# Design review: a minibinder for a STAS/SEC14 domain-containing protein

The target was a STAS/SEC14 domain-containing protein from Pseudomonadota.

Target sequence: MTYEVAWEGRGAVKRFFGHVTEDDMLQSVLETESDRRFDDLRYVINDFTDITGSSVTLPTIEDIAIADIGASHSNPSIRIAVVTTDPDIEALVNHYANSPLNAYETRIFSSMEAARVWLGPTCPPLSP

Starting binder sequence: MTDFEKDLKEDEHLEFIPEIIQERAAELAALERAVLAGGSEEVKDKFRRRTAKLARLIEVYELLAAHVEANAPQRRRRRRAAGLRQ

Predicted complex (target, then binder):
Amino acid sequence: MTYEVAWEGRGAVKRFFGHVTEDDMLQSVLETESDRRFDDLRYVINDFTDITGSSVTLPTIEDIAIADIGASHSNPSIRIAVVTTDPDIEALVNHYANSPLNAYETRIFSSMEAARVWLGPTCPPLSP
Amino acid sequence: MTDFEKDLKEDEHLEFIPEIIQERAAELAALERAVLAGGSEEVKDKFRRRTAKLARLIEVYELLAAHVEANAPQRRRRRRAAGLRQ
């Protein structure tokens, strides 16, 4: 497993590290979408700053987008922040964000601090 | 986003999801042939995982389609209201 999920206030922070596989990425999405806290979730921060590589592909992003459409039926109110400077991750995220299958507003940031500014009053400055 | 704009987004989802499902079904059929040809436990596990994923994609499509059908009268009213402003 190459990720950890930390639930905080109205959000979930997913920290990825090492080599990220398609199964890891999809499992991280399904884990939060199946959690009893999901209906109260208002943001997700995906932090890729510590990865060494990724085998996630565009078909995987499309499968995630479809899962998010299903989840948005019960919770339409999530914003997704992605923290990365890796151009391969940026390309995957831009594919999701610009897709006709997109369910959730998604933005890319070069730092956790910038992401938390964008999330604003729904996101505490300090997480547990 | 207005309710009408949300209706349009749902229409886009209904248009594109079946294409993805069809692509994944074709991939799954190919993987099934590999399993039947004496696939390893790794290949069999992959087949099981891909089968479960495809079933979930179909469920999402069916949920969305049912929602749109259940809300058809309200969606028609919103379309008429938007057309009057055109």

Every structure and binding effect described here was predicted by computer, and none was measured.

## 1. R49Y

The R49Y mutant was predicted to bind worse than the starting design, which remained the parent sequence. R49, on the binder's second helix, had only grazed target D23. The mutant could not be placed reliably on the target, so the tyrosine's contacts were unknown. Removing a positive charge near an aspartate may have mattered, but so faint a contact explained little.

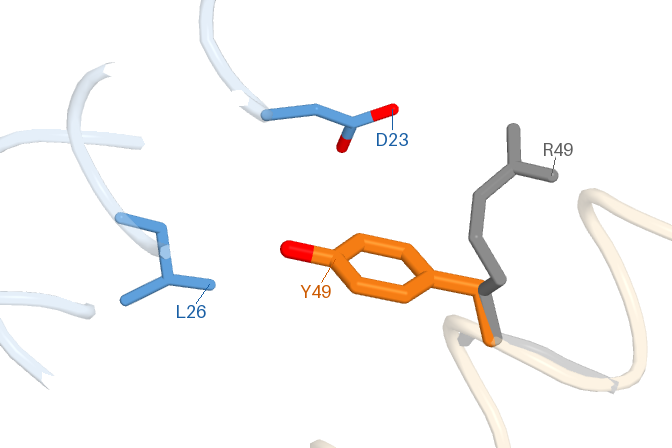
R49Y overlaid on the parent's pose, with the old side chain in gray, the new one in orange and target D23 and L26 in blue. Here and below, any dashes link polar atoms that lie close in one sampled model; the description keeps to bonds found in a majority of the models.

## 2. L63M

L63M gave a large predicted gain, and this mutant became the parent sequence. The leucine on helix 2 had rested against target H73. Methionine kept that contact and also reached target G70, while binder L57 picked up packing against target D63. Glycine leaves room on the surface of a helix, and a flexible, unbranched methionine probably fitted that shallow spot more easily than leucine.

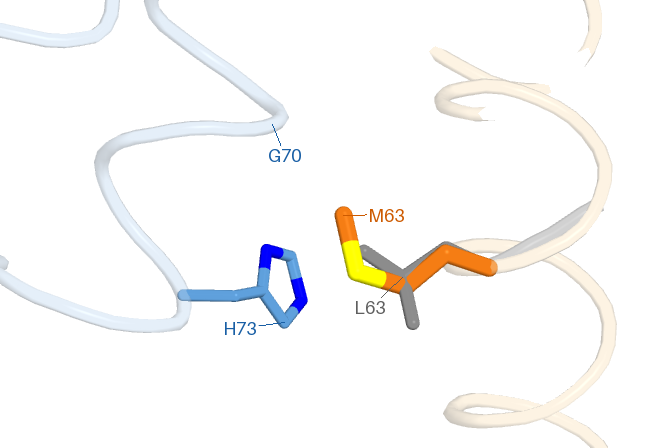
The L63M mutation beside target G70 and H73.

## 3. I17M

By the model, I17M was far less likely to bind, and it was not kept. Isoleucine on helix 1 had packed against target I66, whereas methionine only brushed target I69 and L101. Binder I20 also lost target I66, and binder R24 stopped packing against target P59. New hydrogen bonds from binder K9 and H13 to target N102, and relief of a like-charge approach between binder E23 and target E62, apparently could not make up for the looser packing.

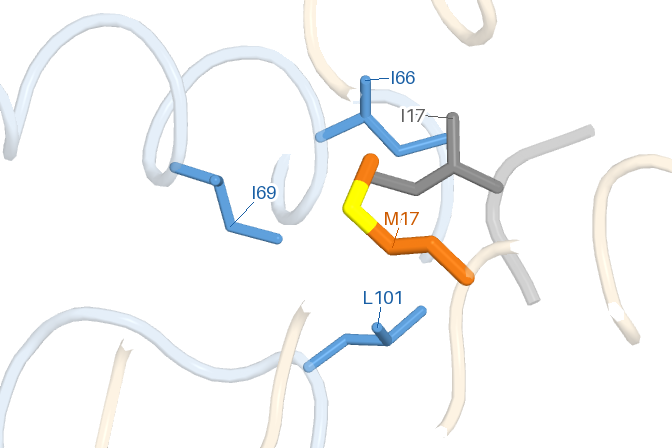
I17M shown with target I66, I69 and L101.

## 4. H13Q

H13Q was superior by the score and joined L63M in the parent sequence. Like the histidine it replaced on helix 1, glutamine lay against target I69 and L101 and hydrogen-bonded to the backbone of target P100. The only addition was a contact between binder I17 and target L101. The more flexible side chain may have let the helix settle against this target loop, though its own contacts did not explain the gain.

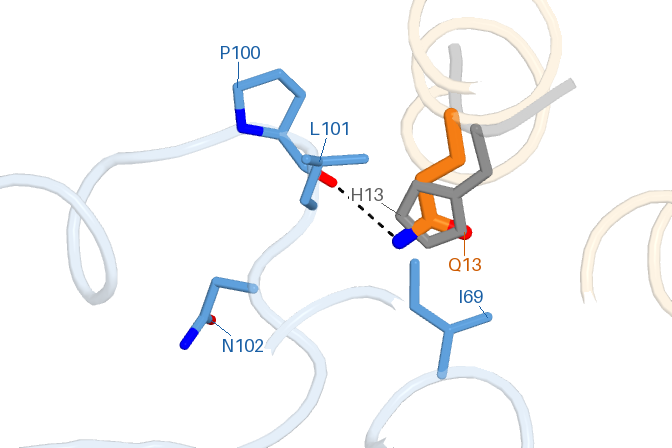
H13Q among target I69, P100, L101 and N102.

## 5. R24E

R24E was expected to hurt binding badly, so the parent sequence stood. From helix 1, arginine had formed salt bridges with target E62 and D63, packed against target P59 and hydrogen-bonded to its backbone. Glutamate gave all of this up and set a negative charge near E62, a likely source of repulsion. Binder Q13 and I20 lost packing as well, and new contacts from binder R49, R50 and K53 did not compensate.

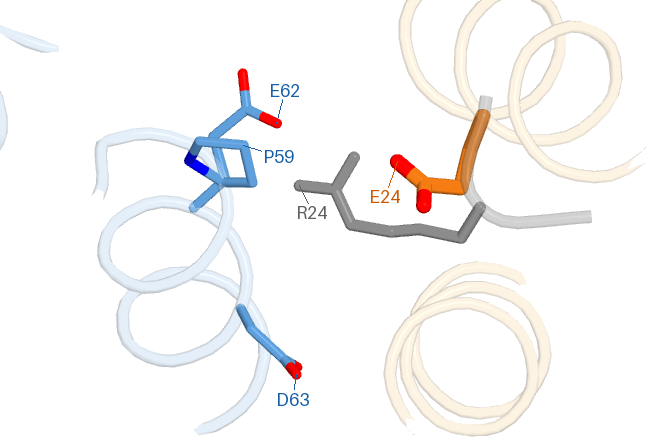
R24E facing target P59, E62 and D63.

## 6. Q13F

A large predicted loss followed Q13F, and glutamine was retained. Phenylalanine spread across target I69 and the stretch from P100 to A103, but its ring could not hydrogen-bond to the P100 backbone. Binder K9 gained such a bond, while binder I17 lost target L101 and binder L57 lost target D63. The bulky ring seemed to win its own contacts at the expense of the fit of both helices.

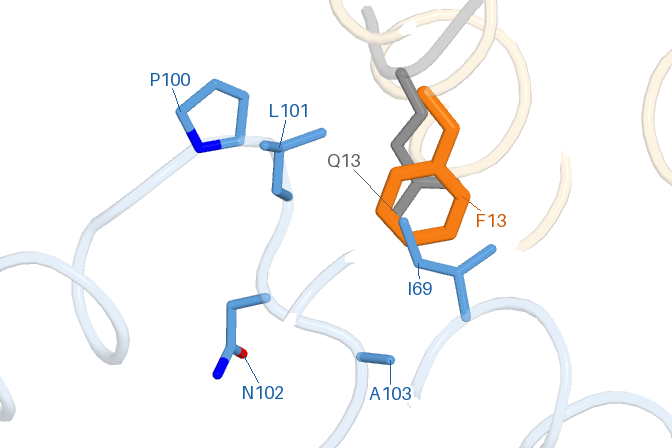
Q13F with target I69, P100, L101, N102 and A103.

## 7. L57R

The L57R mutant was predicted to bind far worse and was set aside. Leucine on helix 2 had sat against target D63 and I66, and with arginine the model found no dependable binding arrangement. Although the nearby aspartate offered an opposite charge, the position probably needed a compact nonpolar side chain to cover I66.

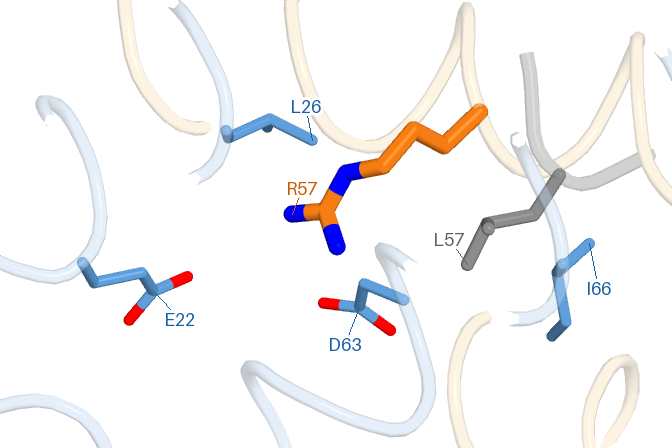
L57R overlaid on the parent's pose, near target E22, L26, D63 and I66.

## 8. L57K/M63W

L57K/M63W was far inferior by the score, and neither mutation was carried forward. In the parent sequence, binder L57 had contacted target D63 and I66, and binder M63 had contacted target H73. The double mutant's placement was too uncertain to assign new contacts. Lysine may have repeated the problem of a charge at position 57, or tryptophan may have been too large beside H73; their effects could not be separated.

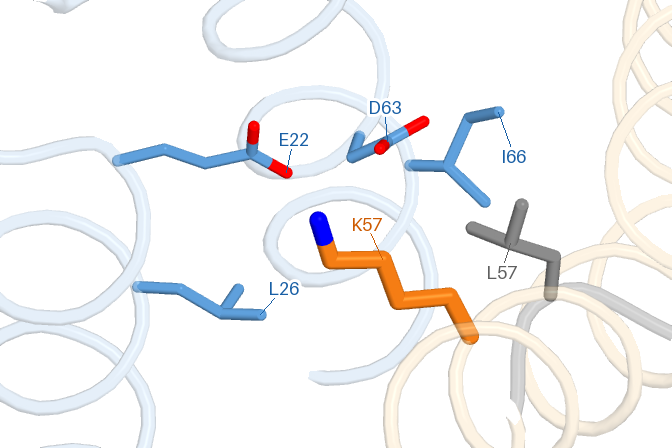
L57K overlaid on the parent's pose, with target E22, L26, D63 and I66.

## 9. R50N

R50N made binding much less likely, by the model, and the arginine stayed. It had reached from helix 2 to form salt bridges with target E22 and D23, whereas the shorter, neutral asparagine held no lasting contact. On helix 1, binder Q13 lost target L101, and binder I20 lost target E62 and I66. These distant changes suggested that the salt bridges helped to orient the whole binder.

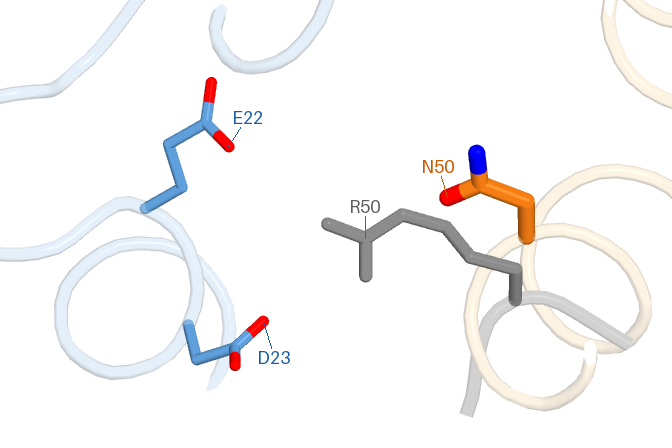
R50N opposite target E22 and D23.

## 10. Q13S/R56F

Q13S/R56F left predicted binding about the same, and the parent sequence was unchanged. Serine only skimmed target I69, P100 and L101, without glutamine's hydrogen bond to the loop backbone. On helix 2, phenylalanine kept the arginine's contact with target L30 and added target A67. A loss at one site may have offset a gain at the other, or both mutations may have been close to neutral.

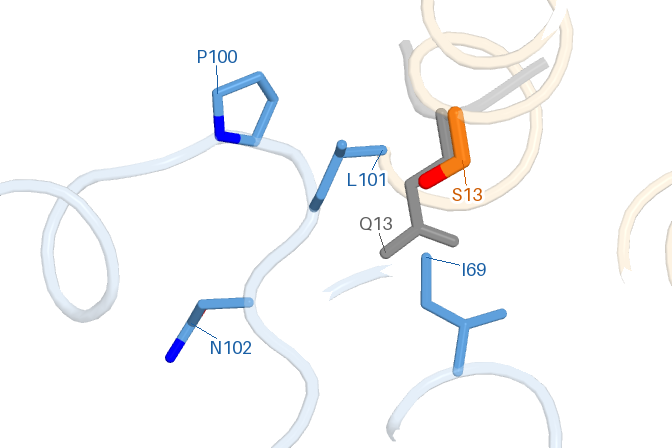
Q13S next to target I69, P100, L101 and N102.

## 11. I20T

I20T brought a large predicted loss and was dropped. Isoleucine on helix 1 had lain against target E62 and I66, but the smaller, more polar threonine made no consistent contact. Helix 2 loosened too: binder R50 lost its salt bridge to target E22, and binder K53 and L57 lost packing against target L26 and D63, respectively. Nonpolar bulk at position 20 appeared to support both helices on the target.

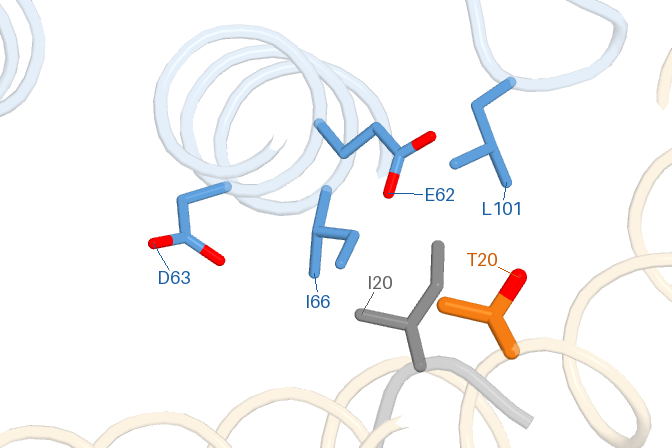
I20T with target E62, D63, I66 and L101.

## 12. L64N

L64N was expected to hurt binding, and the leucine was kept. This helix 2 residue had made only glancing contact with target I69 and H73. Asparagine formed a hydrogen bond to H73, but binder H67 no longer packed against that histidine. A hydrogen bond at the edge of an interface competes with water, so it may have been worth less than the lost packing.

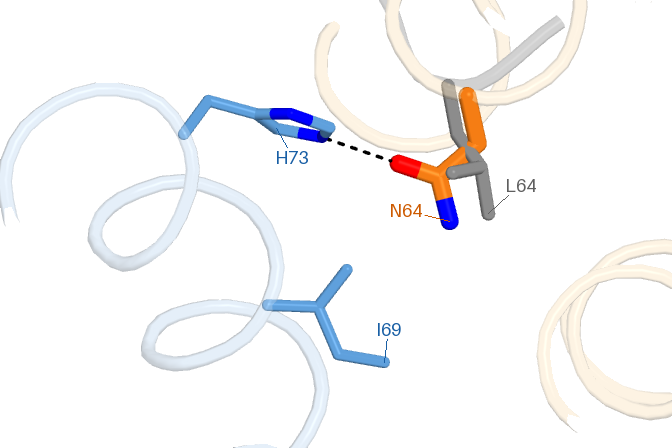
L64N alongside target I69 and H73.

## 13. Q13I

With Q13I, the design was predicted to bind far worse, so glutamine again remained. Isoleucine preserved the packing against target I69 and L101 but could not hydrogen-bond to the backbone of target P100, and binder I17 lost target L101. Together with Q13F, this suggested that sizeable nonpolar side chains suited the site poorly. The hydrogen bond was not necessarily the whole explanation, since Q13S/R56F had held level without it.

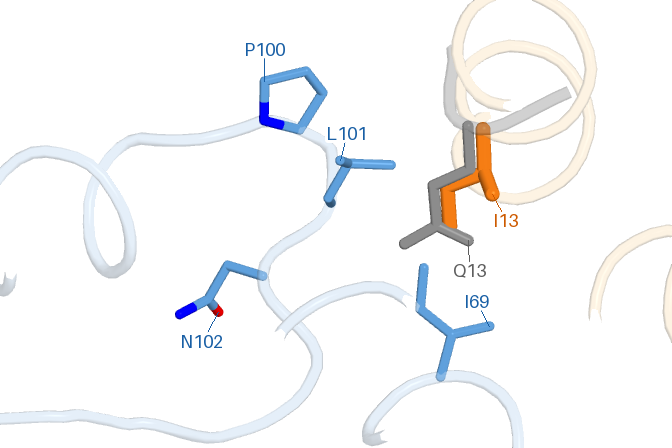
Q13I beside target I69, P100, L101 and N102.

## 14. R56H

R56H was about equal to the parent sequence by the score and was not adopted. Arginine on helix 2 had leaned on target L30, and histidine leaned on target A67 instead. Because the arginine had made no salt bridge with the target, the mutation plausibly just exchanged one modest packing contact for another.

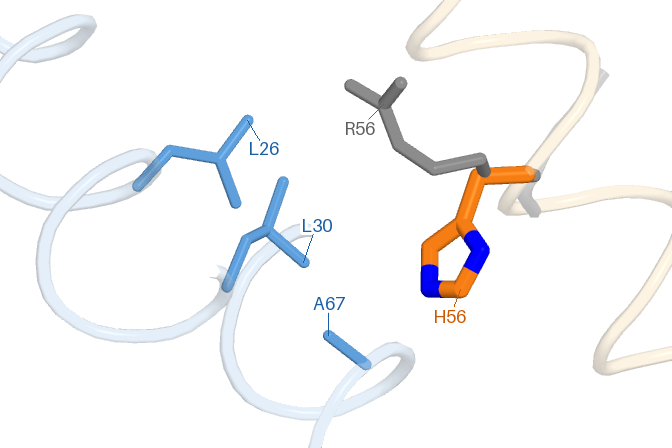
R56H shown with target L26, L30 and A67.

## 15. R24N

R24N was much less likely to bind, by the model, and was discarded. Asparagine scarcely reached target E62 and lost the arginine's hold on target P59, E62 and D63. Binder R49 and K53 found new salt bridges, but binder Q13 came away from target L101, and binder I17 and I20 from target I66. With a neutral replacement also faring poorly, repulsion alone was unlikely to explain R24E: arginine's reach and positive charge seemed valuable in themselves.

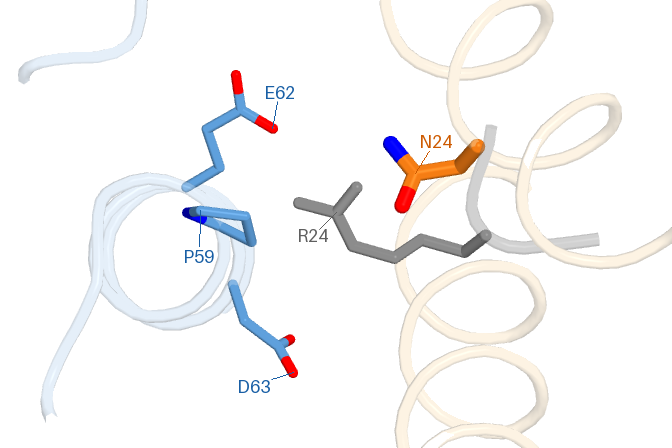
R24N near target P59, E62 and D63.

## 16. K53L/R56H

K53L/R56H was expected to help binding, and both mutations entered the parent sequence. On helix 2, leucine kept the lysine's packing against target L26 and D63 while giving up its salt bridges to target E22 and D63. Histidine again traded target L30 for A67. Since R56H alone had been neutral, the gain probably came from K53L, though the two may have cooperated. Leucine could cover target L26 without the cost of partly burying a charge.

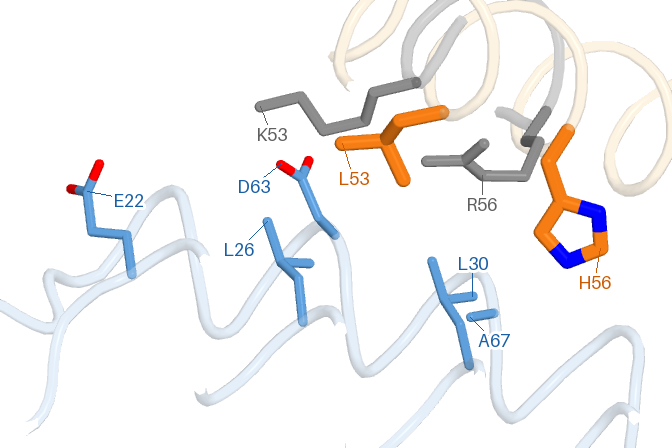
K53L/R56H with target E22, L26, L30, D63 and A67.

## 17. I17V/L64P

I17V/L64P produced a large predicted loss, leaving the parent sequence as it was. On helix 1, the shorter valine kept target I66 but lost L101. Proline packed against target H73, which leucine had only grazed, and binder H56 shifted from target A67 to L30. Proline lacks the backbone NH used in helical hydrogen bonds and may have distorted helix 2, but either mutation could have caused the loss.

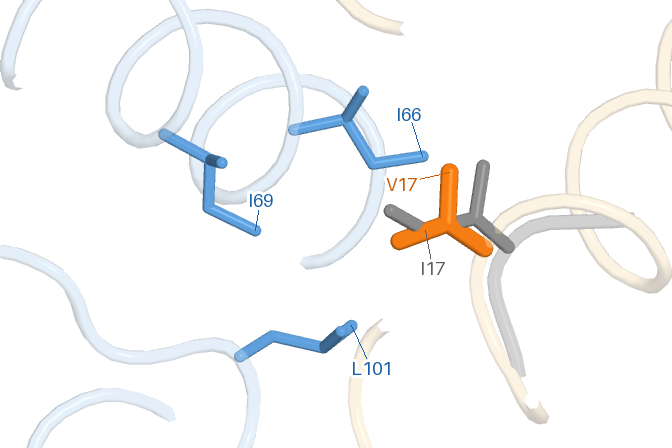
I17V beside target I66, I69 and L101.

## The resulting design

The best design was mutant 16, which carried H13Q/K53L/R56H/L63M relative to the start. It was predicted to bind far better than the starting design, and its interface was modelled with confidence.

Final binder sequence: MTDFEKDLKEDEQLEFIPEIIQERAAELAALERAVLAGGSEEVKDKFRRRTALLAHLIEVYEMLAAHVEANAPQRRRRRRAAGLRQ

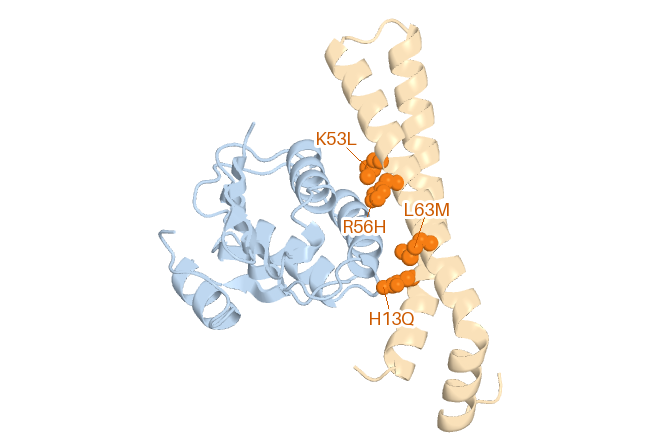
The whole final complex, with the target in pale blue, the binder in pale orange and the side chains that differ from the start as orange spheres.

## What the target wanted from a binder

The predictions favored a nonpolar center around target I66, covered by binder I17, I20, L57 and V60, although V60 was never varied. Beside it, they preferred methionine at binder position 63, against target H73, and leucine at position 53, against target L26, the latter tested only with H56. Position 56 appeared permissive.

Around that center, the model favored long, positive side chains: binder R24 for target E62 and D63, binder R50 for target E22 and D23 and, less strongly, binder R49 near D23. At the target's P100 loop, it preferred a polar residue at binder position 13, ideally glutamine, which both packed and hydrogen-bonded to the backbone.

The predictions argued against replacing those arginines, or giving the binder a positive charge at position 57, a sizeable nonpolar residue at 13, methionine at 17, threonine at 20 or asparagine at 64. Proline within helix 2 was also suspect. New local contacts were generally not expected to help when they cost packing elsewhere along the binder's helices.